The chemical problem at this site is to cover exposed aromatic and aliphatic side chains, spread over helices and loops, while accommodating the arginines and acidic groups around them. The target is a sulfatase-modifying factor enzyme-like domain-containing protein from Betaproteobacteria, possibly just one domain of it, and the binder is an 88-residue helical minibinder. All structures and binding outcomes here are computed predictions, and none comes from an assay.

Target sequence: MRLIDPDVQAYVDSAVPFCVKPLRGGRERPIRVARTLLTCSLAAAVLNEMGAMPETESAYVFVNVHNPARTLHCTGVMHRWACRPDRASHPAWGINWAGAALICRFLGARLPRADEWVAFASNNDPRRVYPWGNDPPSDALANFGEHVGSTTPVGHFPASDLGLCDLAGNLDEWCGDTDTRNPFERVVKGGAWSKDAHHLAIASHRSKWARLGTTTIGLRPVWDD

Starting binder: ADRFVNLFYKEMKDFFEEIFSDSFKNNPILKQIFEEKFDEQFEKFKKLVSEGKVDPNDPRELRRYFFILFYEILEEAEKEYLRRERKR

Backbone model:
Amino acid sequence: MRLIDPDVQAYVDSAVPFCVKPLRGGRERPIRVARTLLTCSLAAAVLNEMGAMPETESAYVFVNVHNPARTLHCTGVMHRWACRPDRASHPAWGINWAGAALICRFLGARLPRADEWVAFASNNDPRRVYPWGNDPPSDALANFGEHVGSTTPVGHFPASDLGLCDLAGNLDEWCGDTDTRNPFERVVKGGAWSKDAHHLAIASHRSKWARLGTTTIGLRPVWDD
Amino acid sequence: ADRFVNLFYKEMKDFFEEIFSDSFKNNPILKQIFEEKFDEQFEKFKKLVSEGKVDPNDPRELRRYFFILFYEILEEAEKEYLRRERKR
């Protein structure tokens, strides 16, 4: 991998080794999991390295630049992606599923499958309700239910026993799986800052229209080992 | 001469198969449409290369066109699928 930006390279290098144990037995599958959601500053850096120019139709179809609250934007004569400085370490939102898949591809990564997400969120323990265990969600454990009122910097809340941050709350996370009833929807996991506590359960399963870049969905790349 | 274009074709095709395999399992019409639009858009790309408008030896141009073709194939396939669904 020939990444120029050292912060992007550090993000990739910090990924957590994890071995997915299939629920029904079978071969374990080694992957590496990003410690955090992709941040706004890292998303901007990757988009610039990809040559995702805002004036081409393809660039702004993948990133919602029309939301007035947006944290990612393109500036200046050079047409460079940037983020709000006060949101640099917050998770990036407004990237639709296709944009998330392309960003992952550039990083040599992919989006997790939903069963992989469940595996690393639970540390392969099917009895675990939440990434921290079975205690009910609280304001000390996750960003949900609007108790903060916005995203928080990645890693503000306690990490899981694997060192993975924000698996519950902050932003929902795109998965690679489609909804079998609707081929244009993709699975999202984890819940978000504005979602009720029941969305934080590892087993919670929802899907969203893949073309939408919403305020509540980000991405967590995984790498095959 | 054609090695770079063939490698790019394989990389794009593998990426599409990876991310859309679930979508295709229960929807052979969608799979057929995606394959048709993929081939159509890739032929347009090959024409641009033959006309000297795209340099297949420049990694930055290939990365840009990976992005462009992925978007174009998605848009054309979704539009065609929805068009056929309205006629049923």

In the starting model, the binder's Phe15, Phe66, Phe67 and Phe70 gather around the target's Leu102, while its Leu30 and Tyr81 rest on the target's Pro183 and Phe184. Binder Glu11 pairs with target Arg105, and binder Glu75 and Glu78 with target Arg211. Each trial mutates the baseline, meaning the best binder so far.

Trial 1 makes I68D and E75R in helix 3, and predicted affinity falls. In the baseline, Ile68 only grazes the target's Ser58, and Glu75 forms a salt bridge with the target's Arg211. The variant has no reliable pose. Putting a positive charge beside Arg211 is a plausible cause, though the new aspartate may contribute. Both mutations are dropped.

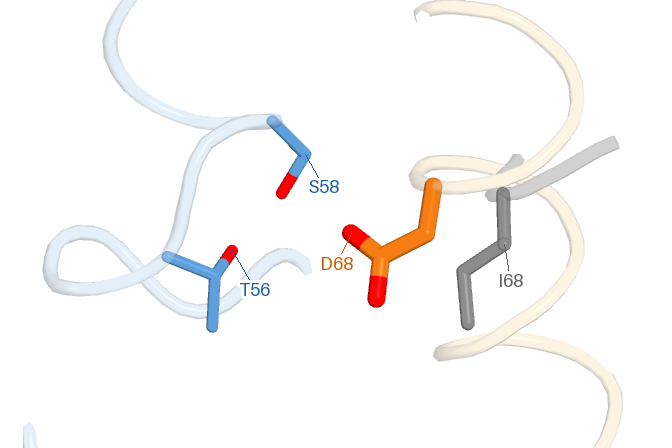
I68D near target Thr56 and Ser58, with the old side chain in gray, the new one in orange and target residues in blue. The close-ups each come from a single predicted structure, whose polar contacts are dashed; a bond that most other predictions lack is treated as absent in the text.

Trial 2 combines R63F and E78D, also in helix 3. Predicted affinity falls, and neither is kept. Arg63 normally lies against the target's Phe106, while Glu78 touches the target's Phe184 and pairs with its Arg211. A shorter acid might not reach both partners, but the variant cannot be placed with confidence, so this remains an inference.

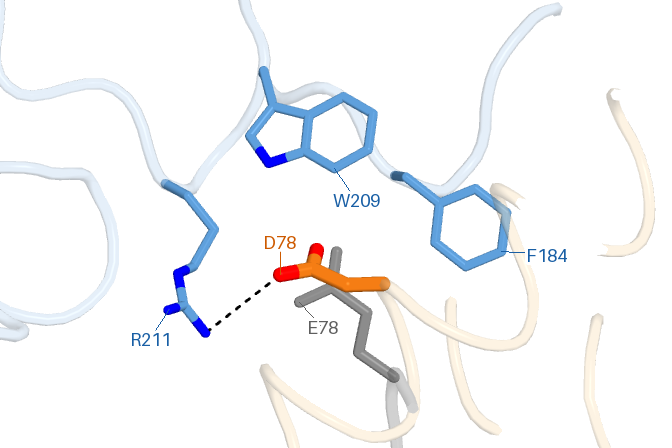
E78D with target Phe184, Trp209 and Arg211.

With F67S and L82K in helix 3, trial 3 sees predicted affinity rise, and both enter the baseline. Phe67 packs against the target's Met50, Ala52, Ser58, Phe62 and Leu102, whereas serine merely brushes Met50, Phe62 and Leu102. Neither residue at position 82 makes a steady contact, and binder Glu18 moves near the like-charged target Asp224. These contacts do not explain the gain.

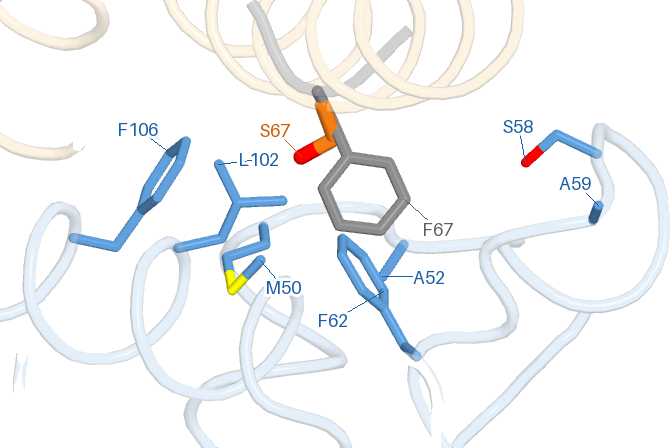
F67S among target Met50, Ala52, Ser58, Ala59, Phe62, Leu102 and Phe106.

Trial 4 introduces F15I in helix 1 with R60Q and F70Y in helix 3. Predicted affinity falls sharply, no dependable pose emerges, and the baseline stands. Phe15 covers the target's Ala101, Leu102 and Arg105, Phe70 covers its Ala98 and Leu102, and Arg60 has no steady partner. Losing one ring and adding a hydroxyl to another could each disturb this nonpolar patch.

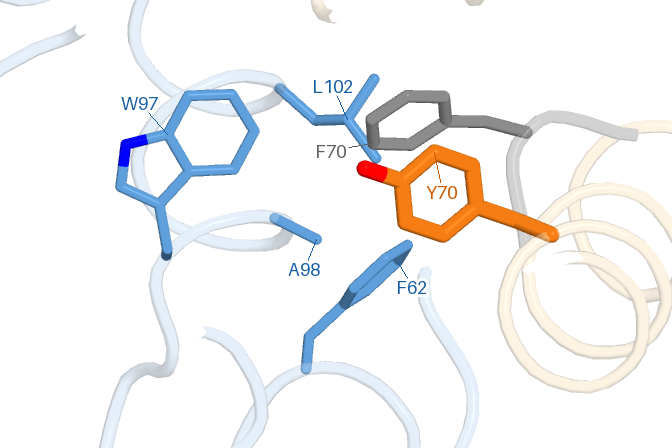
F70Y beside target Phe62, Trp97, Ala98 and Leu102.

In trial 5, the helix 3 neighbours L74F and E75L make predicted affinity rise. Leu74 hardly reaches the target's Ala98, but phenylalanine packs on the target's Phe184 and Arg211. Glu75 has no steady contact in this baseline, and leucine now lies along Arg211. Arginine's flat head and hydrocarbon stem can both support such packing, which may explain the gain. Binder Glu78 and Lys82 also meet target Trp209, and the close approaches to target Asp177 and Asp224 by binder acids disappear. Both mutations carry forward.

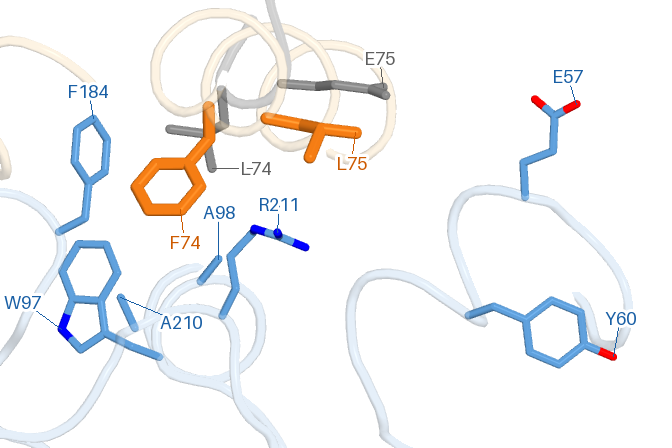
L74F and E75L with target Glu57, Tyr60, Trp97, Ala98, Phe184, Ala210 and Arg211.

Trial 6 pairs E11D in helix 1 with I68E in helix 3, and predicted affinity falls. Asp11 forms a salt bridge with the target's Arg105, which Glu11 only skims in this baseline. Glu68 packs on the target's Ser58, where Ile68 has no steady contact. The added contacts do not account for the loss, and the pair is discarded.

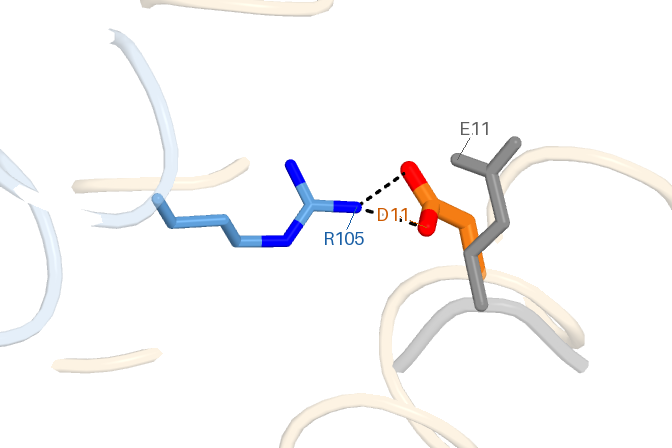
E11D beside target Arg105.

Trial 7 brings N27T in a loop and S67Q and Y81F in helix 3. Predicted affinity rises, and all are retained. Where Ser67 packs only on the target's Phe62, glutamine also reaches the target's Met50 and Leu102 and hydrogen-bonds to the Met50 backbone. A long side chain with a polar tip seems to suit this spot, though its share is not isolated. Thr27 gives up a faint contact with target Pro183, and Phe81 leaves Pro183 but stays on target Phe184.

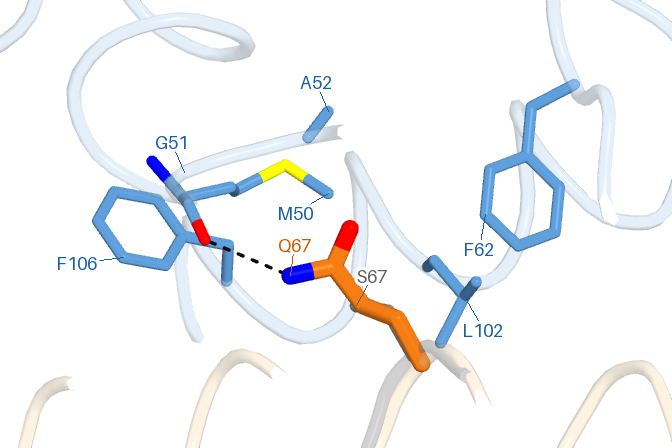
S67Q among target Met50, Gly51, Ala52, Phe62, Leu102 and Phe106.

For R60K and Q67T, both in helix 3, predicted affinity falls in trial 8. Position 60 has no steady target contact as either residue. The shorter threonine keeps the target's Phe62 but loses its Met50 and Leu102, including the backbone hydrogen bond. Binder Tyr71 also trades target Arg211 for Ser58. The baseline is unchanged.

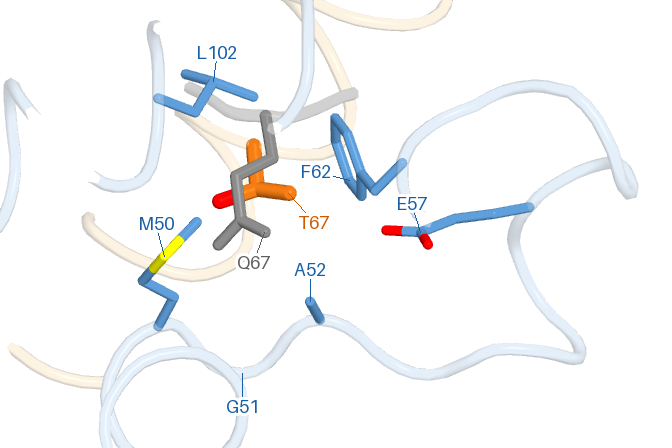
Q67T with target Met50, Gly51, Ala52, Glu57, Phe62 and Leu102.

Trial 9 tests Q67T alongside A77V in the same helix, and predicted affinity again falls. Thr67 touches the target's Phe62 and Leu102 but misses its Met50, while valine, like alanine, only grazes target Phe184. Binder Phe20 also loses target Trp97 and Arg186. Two losses sharing Q67T suggest that glutamine's reach to Met50 matters, although neither tests it alone. Gln67 and Ala77 stay.

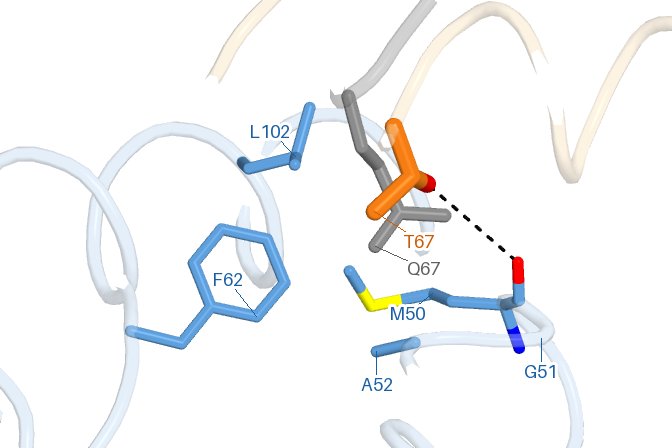
Q67T beside target Met50, Gly51, Ala52, Phe62 and Leu102.

Trial 10 makes F34Y in helix 2 and K79D in helix 3. Predicted affinity rises, giving a new baseline. Tyr34 gives up the packing that Phe34 has on the target's Phe184. Asp79 replaces an unpartnered lysine and forms a salt bridge with the target's Arg211, so a better charge match is a reasonable explanation. The gain could also involve new contacts from binder Asp22 and Asn26 to target Thr178.

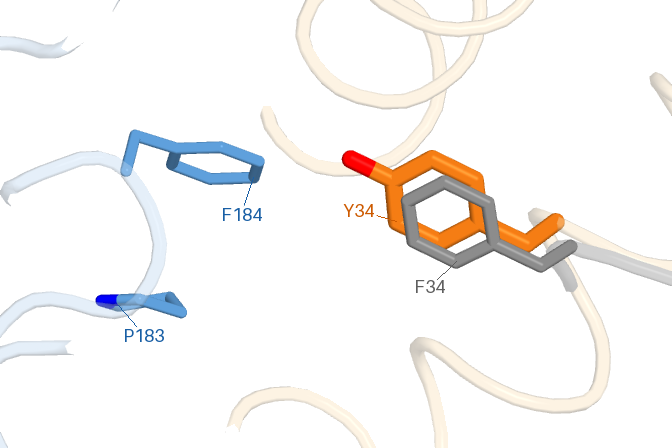
F34Y near target Pro183 and Phe184.

When trial 11 applies I68A and F81I to helix 3, predicted affinity falls steeply and the binding pose becomes uncertain. By now Ile68 packs on the target's Tyr60, and Phe81 on the target's Phe184. Both replacements are smaller and probably cover these rings less well, but their effects cannot be separated. Neither is adopted.

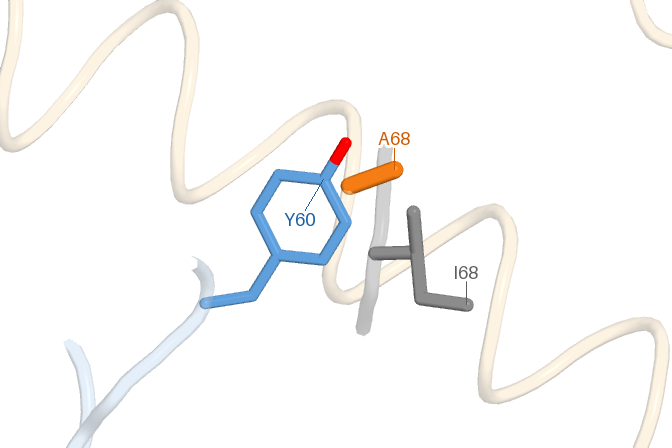
I68A near target Tyr60, with the variant laid onto the earlier design's pose.

Trial 12 changes only I19S, in helix 1, and predicted affinity rises. Serine preserves both the packing on the target's Trp97 and the backbone hydrogen bond to its Arg186. The difference appears nearby, where binder Asp22 hydrogen-bonds to the side chain and backbone of target Thr178 and is clear of target Asp177, although binder Asn26 loses its bond to Thr178. The smaller residue may let helix 1 settle better against this loop. Ser19 joins the baseline.

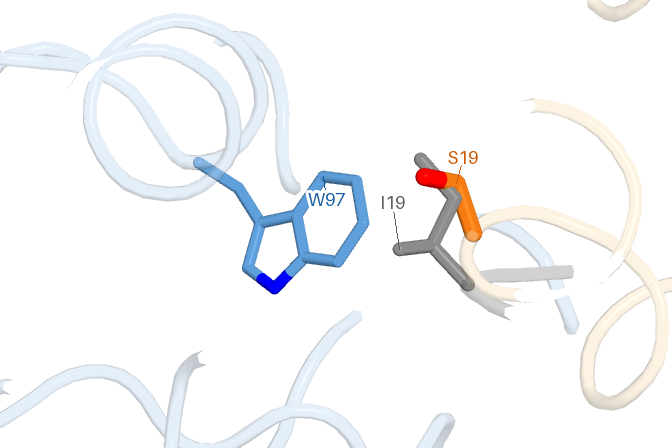
I19S beside target Trp97.

Trial 13 spreads D22E, Y34F and R63M across the three helices. Predicted affinity falls a long way, so the baseline holds. Glu22 loses aspartate's hydrogen bonds to the target's Thr178, and Phe34 loses tyrosine's faint contact with target Phe184. Met63 packs on target Met50 and Phe106 but lacks arginine's hydrogen bond to the backbone of target Glu49. Binder Ser23 also releases target Pro183 and Arg186. The lost hydrogen bonds probably outweigh the added packing.

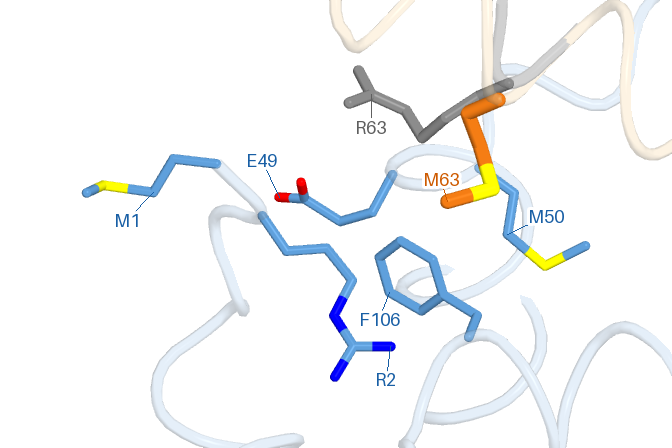
R63M with target Met1, Arg2, Glu49, Met50 and Phe106.

In trial 14, helix 3 takes F70M, L75T and F81L, and the fall in predicted affinity is large. Met70 adds the target's Phe62 and Trp97 to the existing contacts with Ala98 and Leu102, and Leu81 stays on target Phe184. Thr75, however, touches target Val61 in place of leucine's packing and backbone hydrogen bond with target Arg211. Binder Tyr71 also loses its bond to the Val61 backbone. The helix may be less well seated, and the mutations are set aside.

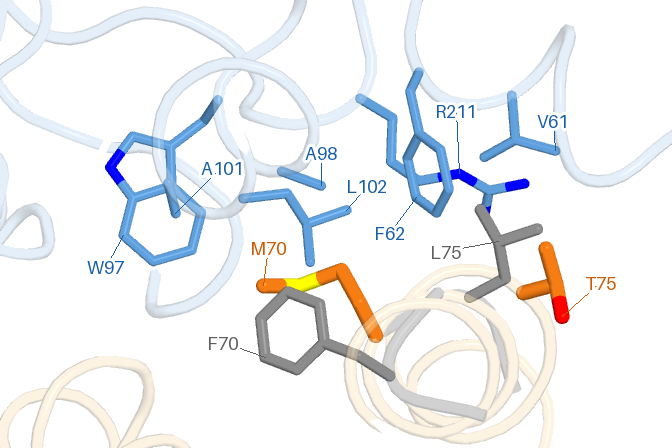
F70M and L75T with target Val61, Phe62, Trp97, Ala98, Ala101, Leu102 and Arg211.

Trial 15 combines L30F in helix 2 with R63L in helix 3. Predicted affinity falls markedly, and neither is carried forward. The variant yields no trustworthy pose. A ring might crowd the place where Leu30 meets the target's Pro183 and Phe184, and a leucine side chain cannot reproduce the hydrogen bond from Arg63 to the backbone of target Glu49.

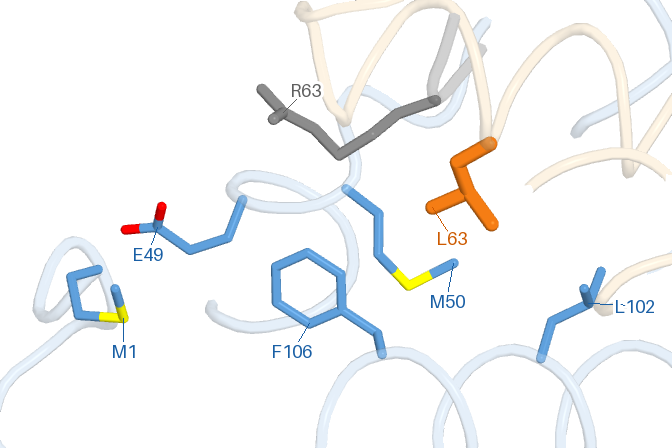
R63L near target Met1, Glu49, Met50, Leu102 and Phe106.

The best design overall comes from trial 12. It carries I19S, N27T, F34Y, F67Q, L74F, E75L, K79D, Y81F and L82K, and its predicted affinity is far above that of the start, with a confidently modelled interface.

Final binder: ADRFVNLFYKEMKDFFEESFSDSFKNTPILKQIYEEKFDEQFEKFKKLVSEGKVDPNDPRELRRYFQILFYEIFLEAEDEFKRRERKR

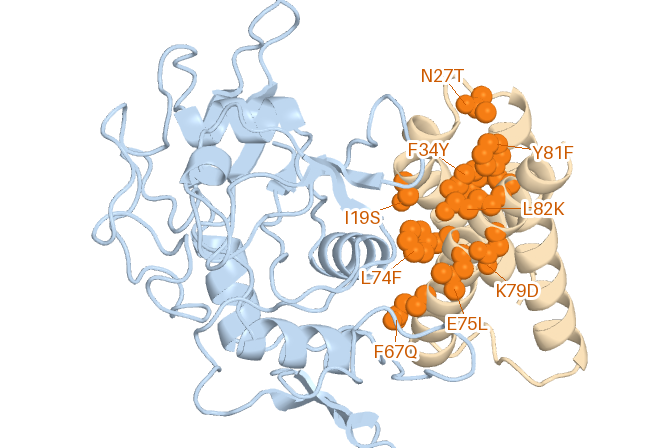
The final complex, with the target in pale blue, the binder in pale orange and side chains that differ from the start as orange spheres.

The predictions favor aromatic binder residues at 15, 66 and 70 around the target's Leu102, with Tyr71 packing and hydrogen-bonding along the target loop from Ala59 to Phe62. Binder Ile68 covers target Tyr60, and Leu30 and Phe81 cover target Phe184. The target's Arg211 is best served by packing from Phe74 and Leu75 together with salt bridges from Glu78 and Asp79. At the edges, the favored binder residues are polar and of the right length: Asp22 for target Thr178, Ser23 for Arg186, Arg63 and Gln67 for the backbones of Glu49 and Met50, and a small serine at 19.

The predictions argue against nonpolar replacements at 63, threonine at 67, acids or alanine at 68, arginine or threonine at 75, and giving up phenylalanine at 15, 70 or 81. Only I19S is tested alone, so the other preferences are inferred from combined mutations and modelled contacts.